# Fitting a Minibinder to a Cro/CI Family Regulator

The starting design, an 88-residue minibinder, lay with its first and third helices against a predicted Cro/CI family transcriptional regulator from Desulfobacteraceae, or possibly one domain of it.

Target: MQDMDDFIIEQLKENPGLIPDLLRDTLQDLNSEDDNFKSLMKTIFYITKSKDGGVSELARKTGLTRQSLYRMFKKGNPTLKTLVSILNGLGVRLEIKAIHG

Starting design: QKKREKKEEAKERVEEMVKAFVEFLKEKKKGKGEDIDEREIEEELEEIIKELQKILKEIKKGVEVNDDEDEIVALKLLIRIARNFVNQ

Backbone model:
Amino acid sequence: MQDMDDFIIEQLKENPGLIPDLLRDTLQDLNSEDDNFKSLMKTIFYITKSKDGGVSELARKTGLTRQSLYRMFKKGNPTLKTLVSILNGLGVRLEIKAIHG
Amino acid sequence: QKKREKKEEAKERVEEMVKAFVEFLKEKKKGKGEDIDEREIEEELEEIIKELQKILKEIKKGVEVNDDEDEIVALKLLIRIARNFVNQ
Repeated sequence: MQDMDDFIIEQLKENPGLIPDLLRDTLQDLNSEDDNFKSLMKTIFYITKSKDGGVSELARKTGLTRQSLYRMFKKGNPTLKTLVSILNGLGVRLEIKAIHG
Repeated sequence: QKKREKKEEAKERVEEMVKAFVEFLKEKKKGKGEDIDEREIEEELEEIIKELQKILKEIKKGVEVNDDEDEIVALKLLIRIARNFVNQ
């Protein structure tokens, strides 16, 4: 395996059940300092590439252009409305849980 | 310049760890003709997860002012992959 990105994408293709757990872990880290949206955008990029149709299919589902999605993956600063649309396009939804139950 | 050089060294170290971790998982999952106890595999994976978390913490401290997000994301993904293989 030559490329770390290719390994991660391959694992997500083989094990799509990892996707919600991975997103949950990454979203929980948004409480930390320097890892706000860059890590999340990279995670979403890997998940998108692991899905059939990749970025083109996500663009169709969300109504965004491919160019807008790649810009978002690179810059890491979407609105909450855009983030929710993208996650729904990937087959997941956000859920709120109390920190102490 | 020194900052760039350390950044490249950290990236190479993470890539080497990814490859070693993949080989470890392939060996444990395929079995080597041994009857392997699931508890033993879980204990080994938990130790590996602790080491990955330690390295992740060190990388964050050593390169906290730059954009090494690829390495950080990769380590987080490896930790989640390892935890989910235990639940297979």

Helix 1 covered target Met4 and Phe7. Helix 3 ran across target Ile8, Leu22 and Tyr46, flanked by salt bridges to target Asp25, Asp29 and Lys42. All structures and outcomes here were computed, and no binding was measured. Each trial was compared with the working design, the best so far.

## The contact face of helix 3

Trial 1 changed binder Lys3 to Arg, Val14 to Ala and Val73 to Ala. Lys3 had no steady contact, Val14 touched target Met4, and Val73 met target Ser39, Lys42 and Tyr46. With these replacements, predicted recognition continued essentially unaltered. The binder shifted, Ala73 lost target Tyr46, and the original salt bridges opened. New contacts, including a bridge from binder Arg80 to target Asp29, may have compensated.

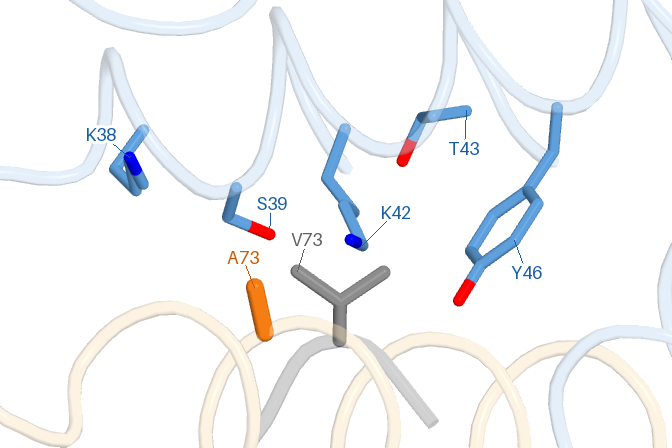
Val73 to Ala near target Ser39, Lys42 and Tyr46, with the old side chain gray, the new one orange and target residues blue. Each close-up shows one of several predicted models, with close polar atoms joined by dashes; some don't hold up in repeat predictions, and the text doesn't count them.

Trial 2 changed Lys19 to Arg, away from the contacts, and Arg80 to Phe. Arg80 had rested on target Asp21 and Leu22 and paired with target Asp25. The variant was predicted to perform on par with the working design. Its pose was uncertain, however, so the tie said little about an aromatic ring beside these acids.

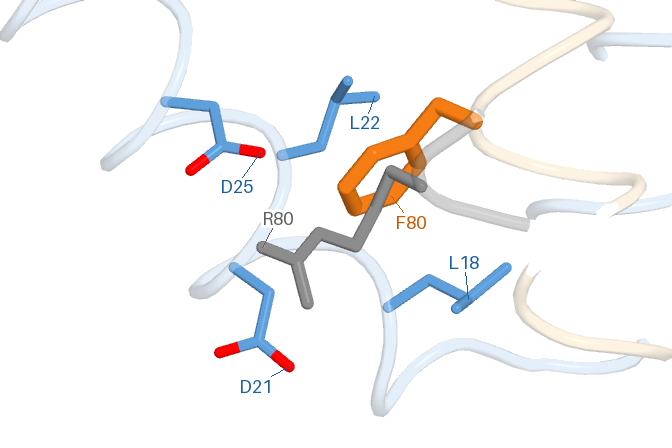
Arg80 to Phe near target Asp21, Leu22 and Asp25.

Trial 3 changed only Leu78 to Phe, at a position facing target Phe7. The model showed no net effect on binding. The new ring met the same residue, suggesting room for either hydrophobic side chain in this pose, although binder Val18 lost target Met4.

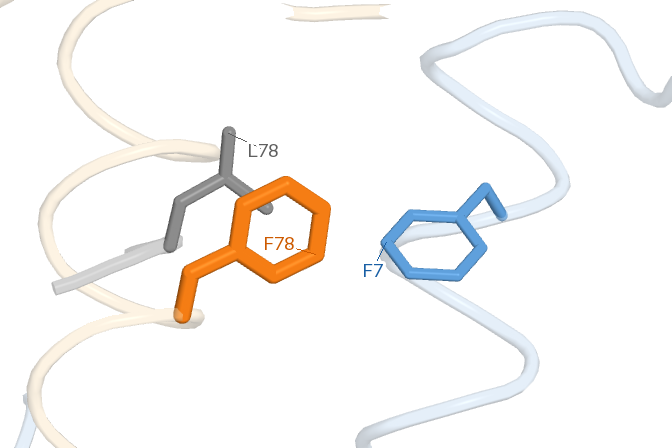
Leu78 to Phe beside target Phe7.

## The margins of the interface

Trial 4 changed Asp67 to Gly and Ile72 to Phe in helix 3, where neither had steadily touched the target. The predicted interaction was preserved. Phe72 only grazed target Asp29 and Ser39, polar residues that probably offered a ring little.

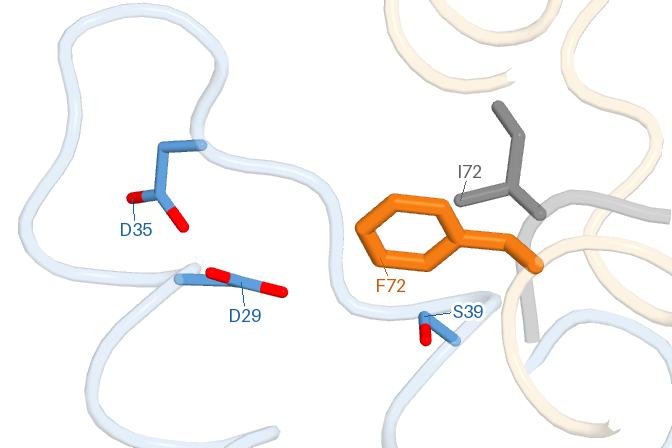
Ile72 to Phe near target Asp29, Asp35 and Ser39.

Trial 5 changed Lys26 to Arg, at a helix 1 position with no lasting contact. Recognition was expected to remain much the same. Arginine retained the charge and merely brushed target Phe7.

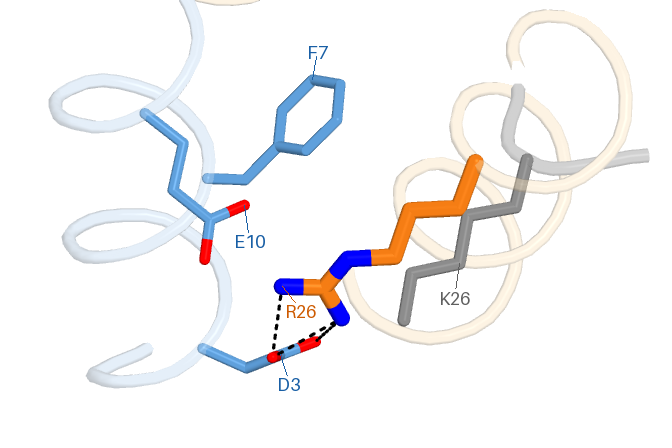
Lys26 to Arg near target Asp3, Phe7 and Glu10, with the old binder superimposed on the new pose.

## The center and its neighbors

Trial 6 changed Lys76 to Asn and Leu77 to Tyr. Lys76 had paired with target Asp29, while Leu77 sat among target Ile8, Leu22 and Tyr46. The variant performed worse than the working design in the prediction. No reliable pose emerged. Crowding by tyrosine, loss of the salt bridge, or both could have been responsible.

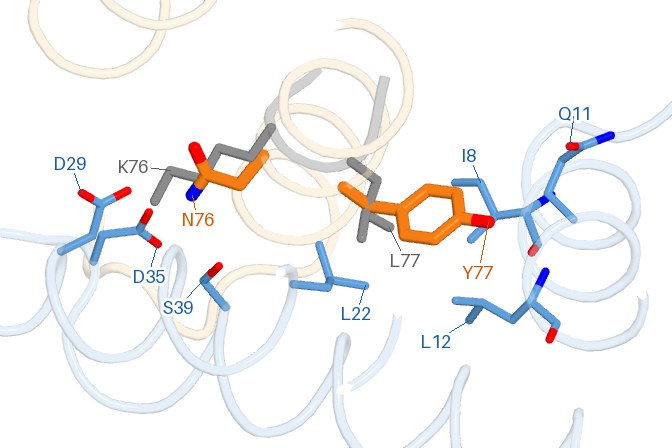
Leu77 to Tyr and Lys76 to Asn near target Ile8, Leu22 and Asp29, with the variant superimposed on the earlier pose.

Trial 7 changed Glu69 to Gln, Val73 to Asp and Leu77 to Trp. Glu69 had touched target Lys38, and the other two flanked target Tyr46. What followed for predicted binding was impairment. The binder again could not be placed with confidence. A second aromatic at position 77 pointed toward crowding, though burying a charge at 73 might also have been costly.

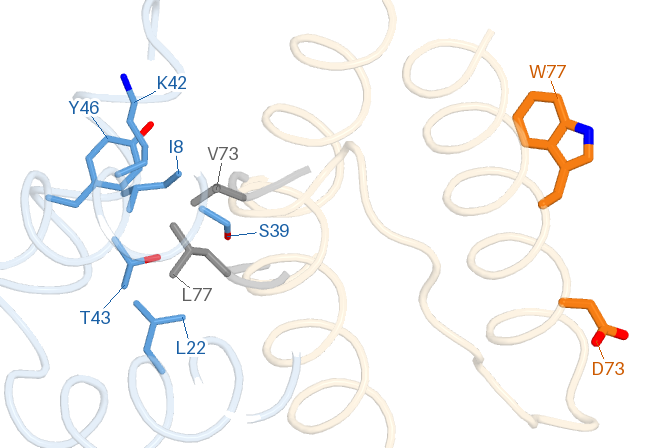
Leu77 to Trp and Val73 to Asp near target Ile8, Lys42 and Tyr46, with the variant superimposed on the earlier pose.

Trial 8 changed Val18 to Ala, Ile72 to Met and Leu78 to Val. Val18 had covered target Met4 and Leu78 target Phe7, while Ile72 had no steady partner. The computed interaction held at about the same level. Ala18 and Val78 both touched target Phe7, so smaller nonpolar groups apparently sufficed in this setting.

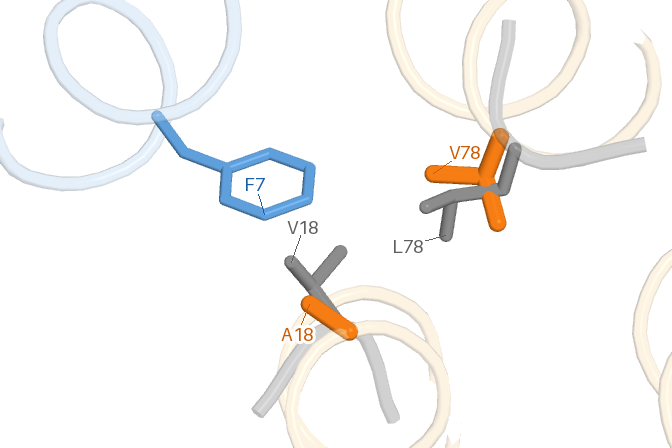
Val18 to Ala and Leu78 to Val near target Phe7, with the old binder superimposed on the new pose.

Trial 9 changed Ala74 to Ser, Leu77 to Val and Arg80 to Gln. Ala74 had touched target Met4, Leu77 the central hydrophobic patch, and Arg80 its acidic rim. Predicted recognition was little altered. In a shifted pose, Ser74 hydrogen-bonded to target Tyr46, Val77 kept target Ile8 and Tyr46, and Gln80 touched target Leu22 with no salt bridge. Added packing on target Ile8 by binder Leu78 and Ile81 may have offset the losses.

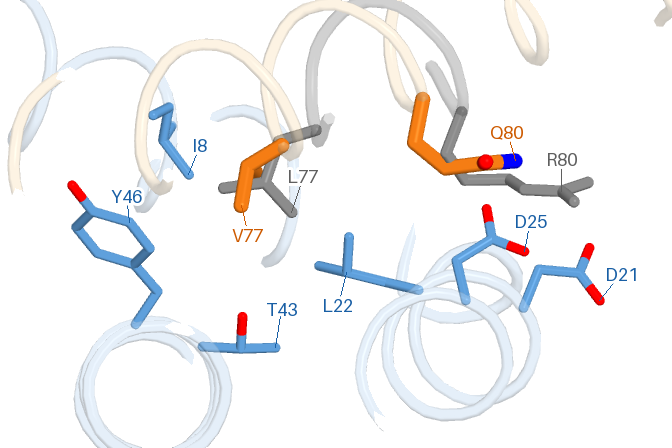
Leu77 to Val and Arg80 to Gln near target Ile8, Leu22, Asp25 and Tyr46.

## Helix 1 and the seating of helix 3

Trial 10 changed Leu25 to Met, at a helix 1 position with no steady target contact. The variant was predicted to outperform the working design and took its place. Methionine made no steady contact either, so the contacts left the gain unexplained.

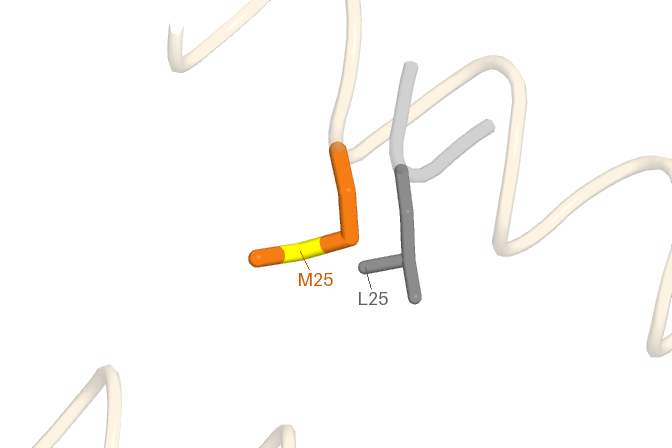
Leu25 to Met, with no target residue near enough to be drawn.

Trial 11 changed Val14 to Ala, Val22 to Ser and Val73 to Asn. The first two had touched target Met4 and Phe7 respectively, and Val73 now lay against target Ile8, Lys42 and Tyr46. The model showed enhanced binding, and all three replacements were carried forward.

The binder shifted. Ala14 only skimmed target Met4, Ser22 kept target Phe7, and Asn73 met target Ser39 and Lys42, suitably polar neighbors for an amide. Binder Phe21 reached target Phe7, Leu75 reached target Met4, and Lys29 paired with target Glu14. Binder Asp70 lost a hydrogen bond to target Tyr46 but escaped the like charge of target Asp5. The new seating may have mattered more than any one side chain.

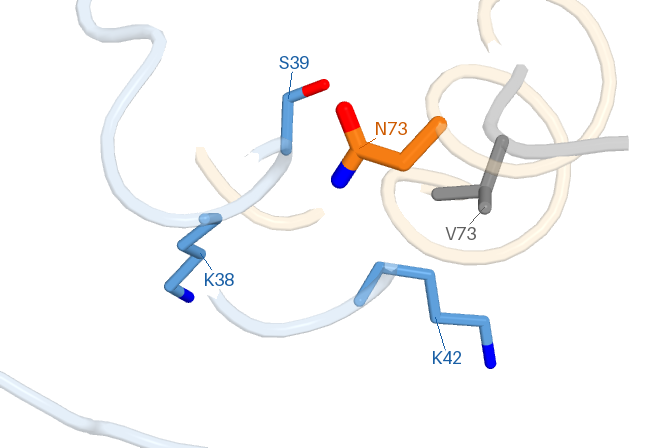
Val73 to Asn near target Lys38, Ser39 and Lys42, with the old binder superimposed on the new pose.

## The surface around target Met4 and Tyr46

Trial 12 changed Asp70 to Glu and Leu77 to Lys. Asp70 had paired with target Lys42, and Leu77 had touched target Ile8, Leu22, Thr43 and Tyr46. The predicted interaction was greatly weakened. No dependable pose remained. A charge in the hydrophobic center seemed the likelier cause, since glutamate kept the charge at 70, but neither replacement was tested alone.

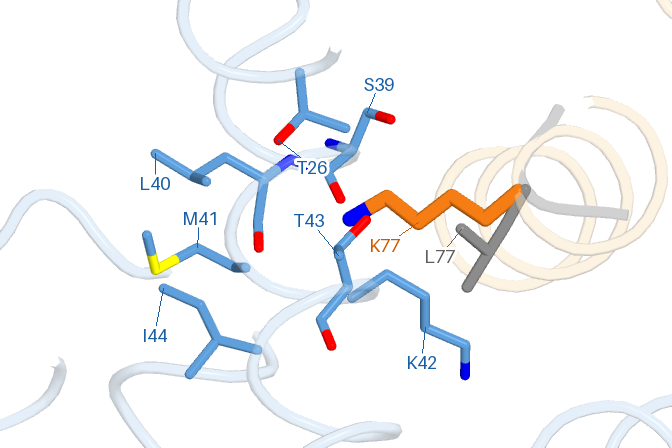
Leu77 to Lys near target Lys42 and Thr43, with the variant superimposed on the earlier pose.

Trial 13 changed Ala74 to Val and Leu77 to Ser. Ala74 had lain against target Met4 and Tyr46, beside the central leucine. Predicted recognition deteriorated. Val74 kept only target Met4 and Ser77 only target Tyr46. Serine probably left the hydrophobic patch poorly covered, and branched valine may have held the helix away.

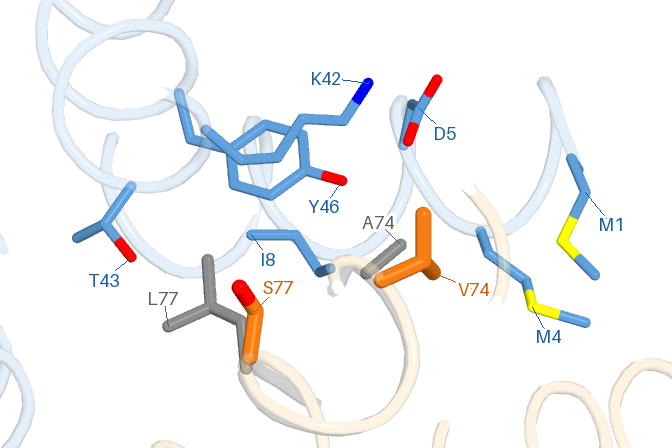
Ala74 to Val and Leu77 to Ser near target Met4, Ile8 and Tyr46.

Trial 14 changed Glu71 to Ile and Ala74 to Gly. Glu71 had touched target Met1, and Ala74 target Met4 and Tyr46. The variant performed better in the model and became the working design. Both new residues made only light contact, but binder Glu15 gained target Met1, Leu78 gained target Ile8, and Arg80 gained target Asp25. Glycine may have allowed a closer approach, or isoleucine may have better suited the nearby methionines.

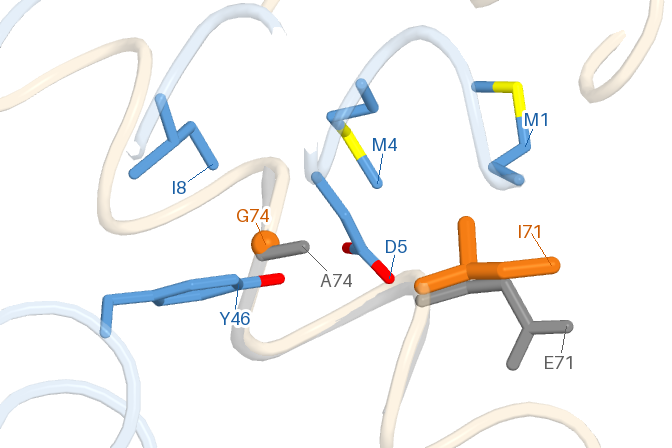
Ala74 to Gly and Glu71 to Ile near target Met1, Met4, Ile8 and Tyr46.

## Along the length of helix 3

Trial 15 changed Glu69 to Ile, Asn73 to Trp and Leu78 to Met. Glu69 had paired with target Lys38, Asn73 had met target Ser39 and Lys42, and Leu78 had covered target Met4, Phe7 and Ile8. The predicted result was severely impaired binding. All three positions kept their neighbors, but the bridge to target Lys38 vanished. That loss, or a bulky ring on a polar surface, may have contributed, though the contacts hardly explained so large a fall.

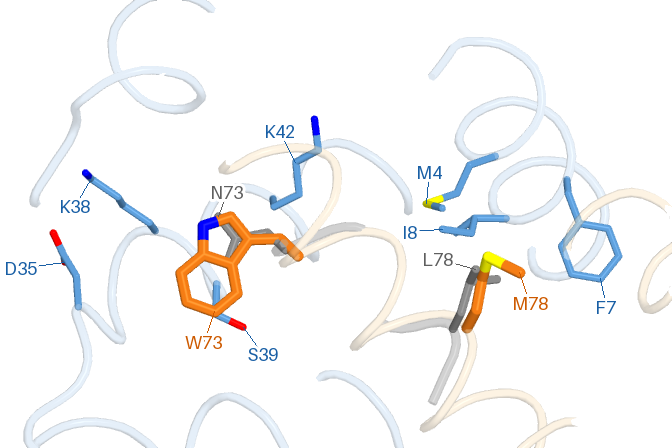
Asn73 to Trp and Leu78 to Met near target Met4, Phe7, Ile8, Ser39 and Lys42.

Trial 16 changed Leu75 to Tyr, Arg80 to Phe and Phe85 to Ala. Leu75 had touched target Met4, Arg80 had paired with target Asp29, and Phe85 had covered target Asn15 and Leu18. The computed interaction was much weakened. The pose was uncertain, as it had been with Phe80 in trial 2. That earlier variant had tied, so the other replacements or the altered seating probably mattered too.

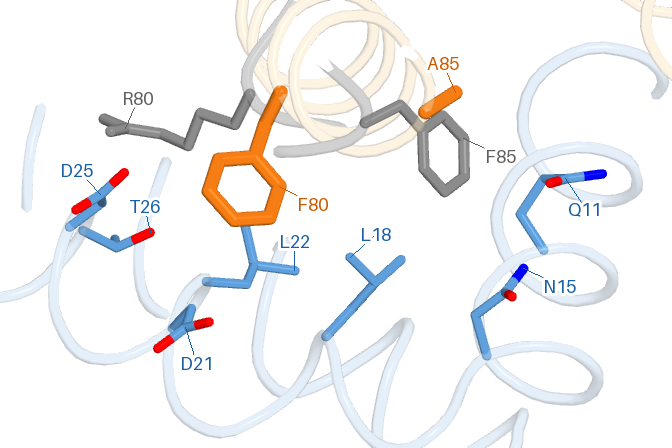
Arg80 to Phe and Phe85 to Ala near target Asn15, Leu18, Leu22 and Asp25.

Trial 17 changed Leu78 to Phe alone, where leucine now touched target Met4, Phe7 and Ile8. Predicted recognition deteriorated sharply. Phe78 lost target Ile8, and binder Phe85 lost target Asn15 and Leu18. The same replacement had been neutral in trial 3, suggesting that the site had since become too snug for a ring.

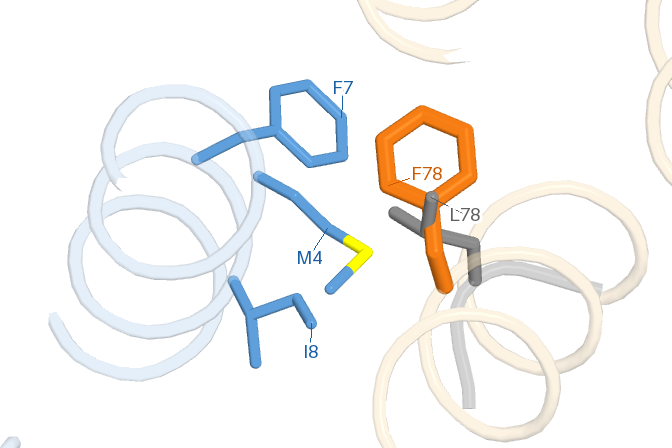
Leu78 to Phe near target Met4, Phe7 and Ile8.

## The complete interface

The best design came from trial 14 and carried Val14 to Ala, Val22 to Ser, Leu25 to Met, Glu71 to Ile, Val73 to Asn and Ala74 to Gly. It was predicted to bind far better than the starting design, with a confidently modelled interface.

Final design: QKKREKKEEAKERAEEMVKAFSEFMKEKKKGKGEDIDEREIEEELEEIIKELQKILKEIKKGVEVNDDEDIINGLKLLIRIARNFVNQ

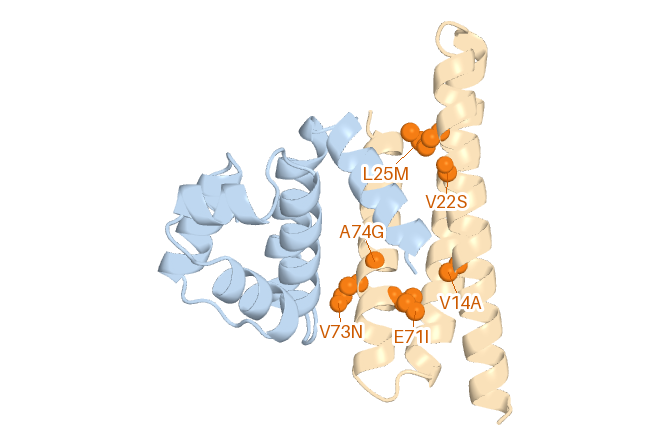
The final complex, with the target pale blue, the binder pale orange and side chains differing from the start shown as orange spheres.

The predictions favored an aliphatic center, with binder Leu77, Leu78 and Ile81 covering target Met4, Phe7, Ile8, Leu22 and Tyr46. Binder Val18 and Leu75 added packing on target Met4, Phe21, Ser22 and Met25 surrounded target Phe7, and Phe85 covered target Leu18. At the rim, binder Glu69 and Asp70 complemented target Lys38 and Lys42, while binder Lys29 and Arg80 complemented target Glu14 and Asp29.

The favored designs had a very small residue at binder position 74, a modest uncharged one at 73, and leucine at 77, where valine was tolerated in one combination. Variants with aromatic, charged or small polar residues at 77, or aspartate or tryptophan at 73, were disfavored, although each carried other replacements. The clearest thing to avoid was a ring at 78 once that position packed against target Met4, Phe7 and Ile8 together.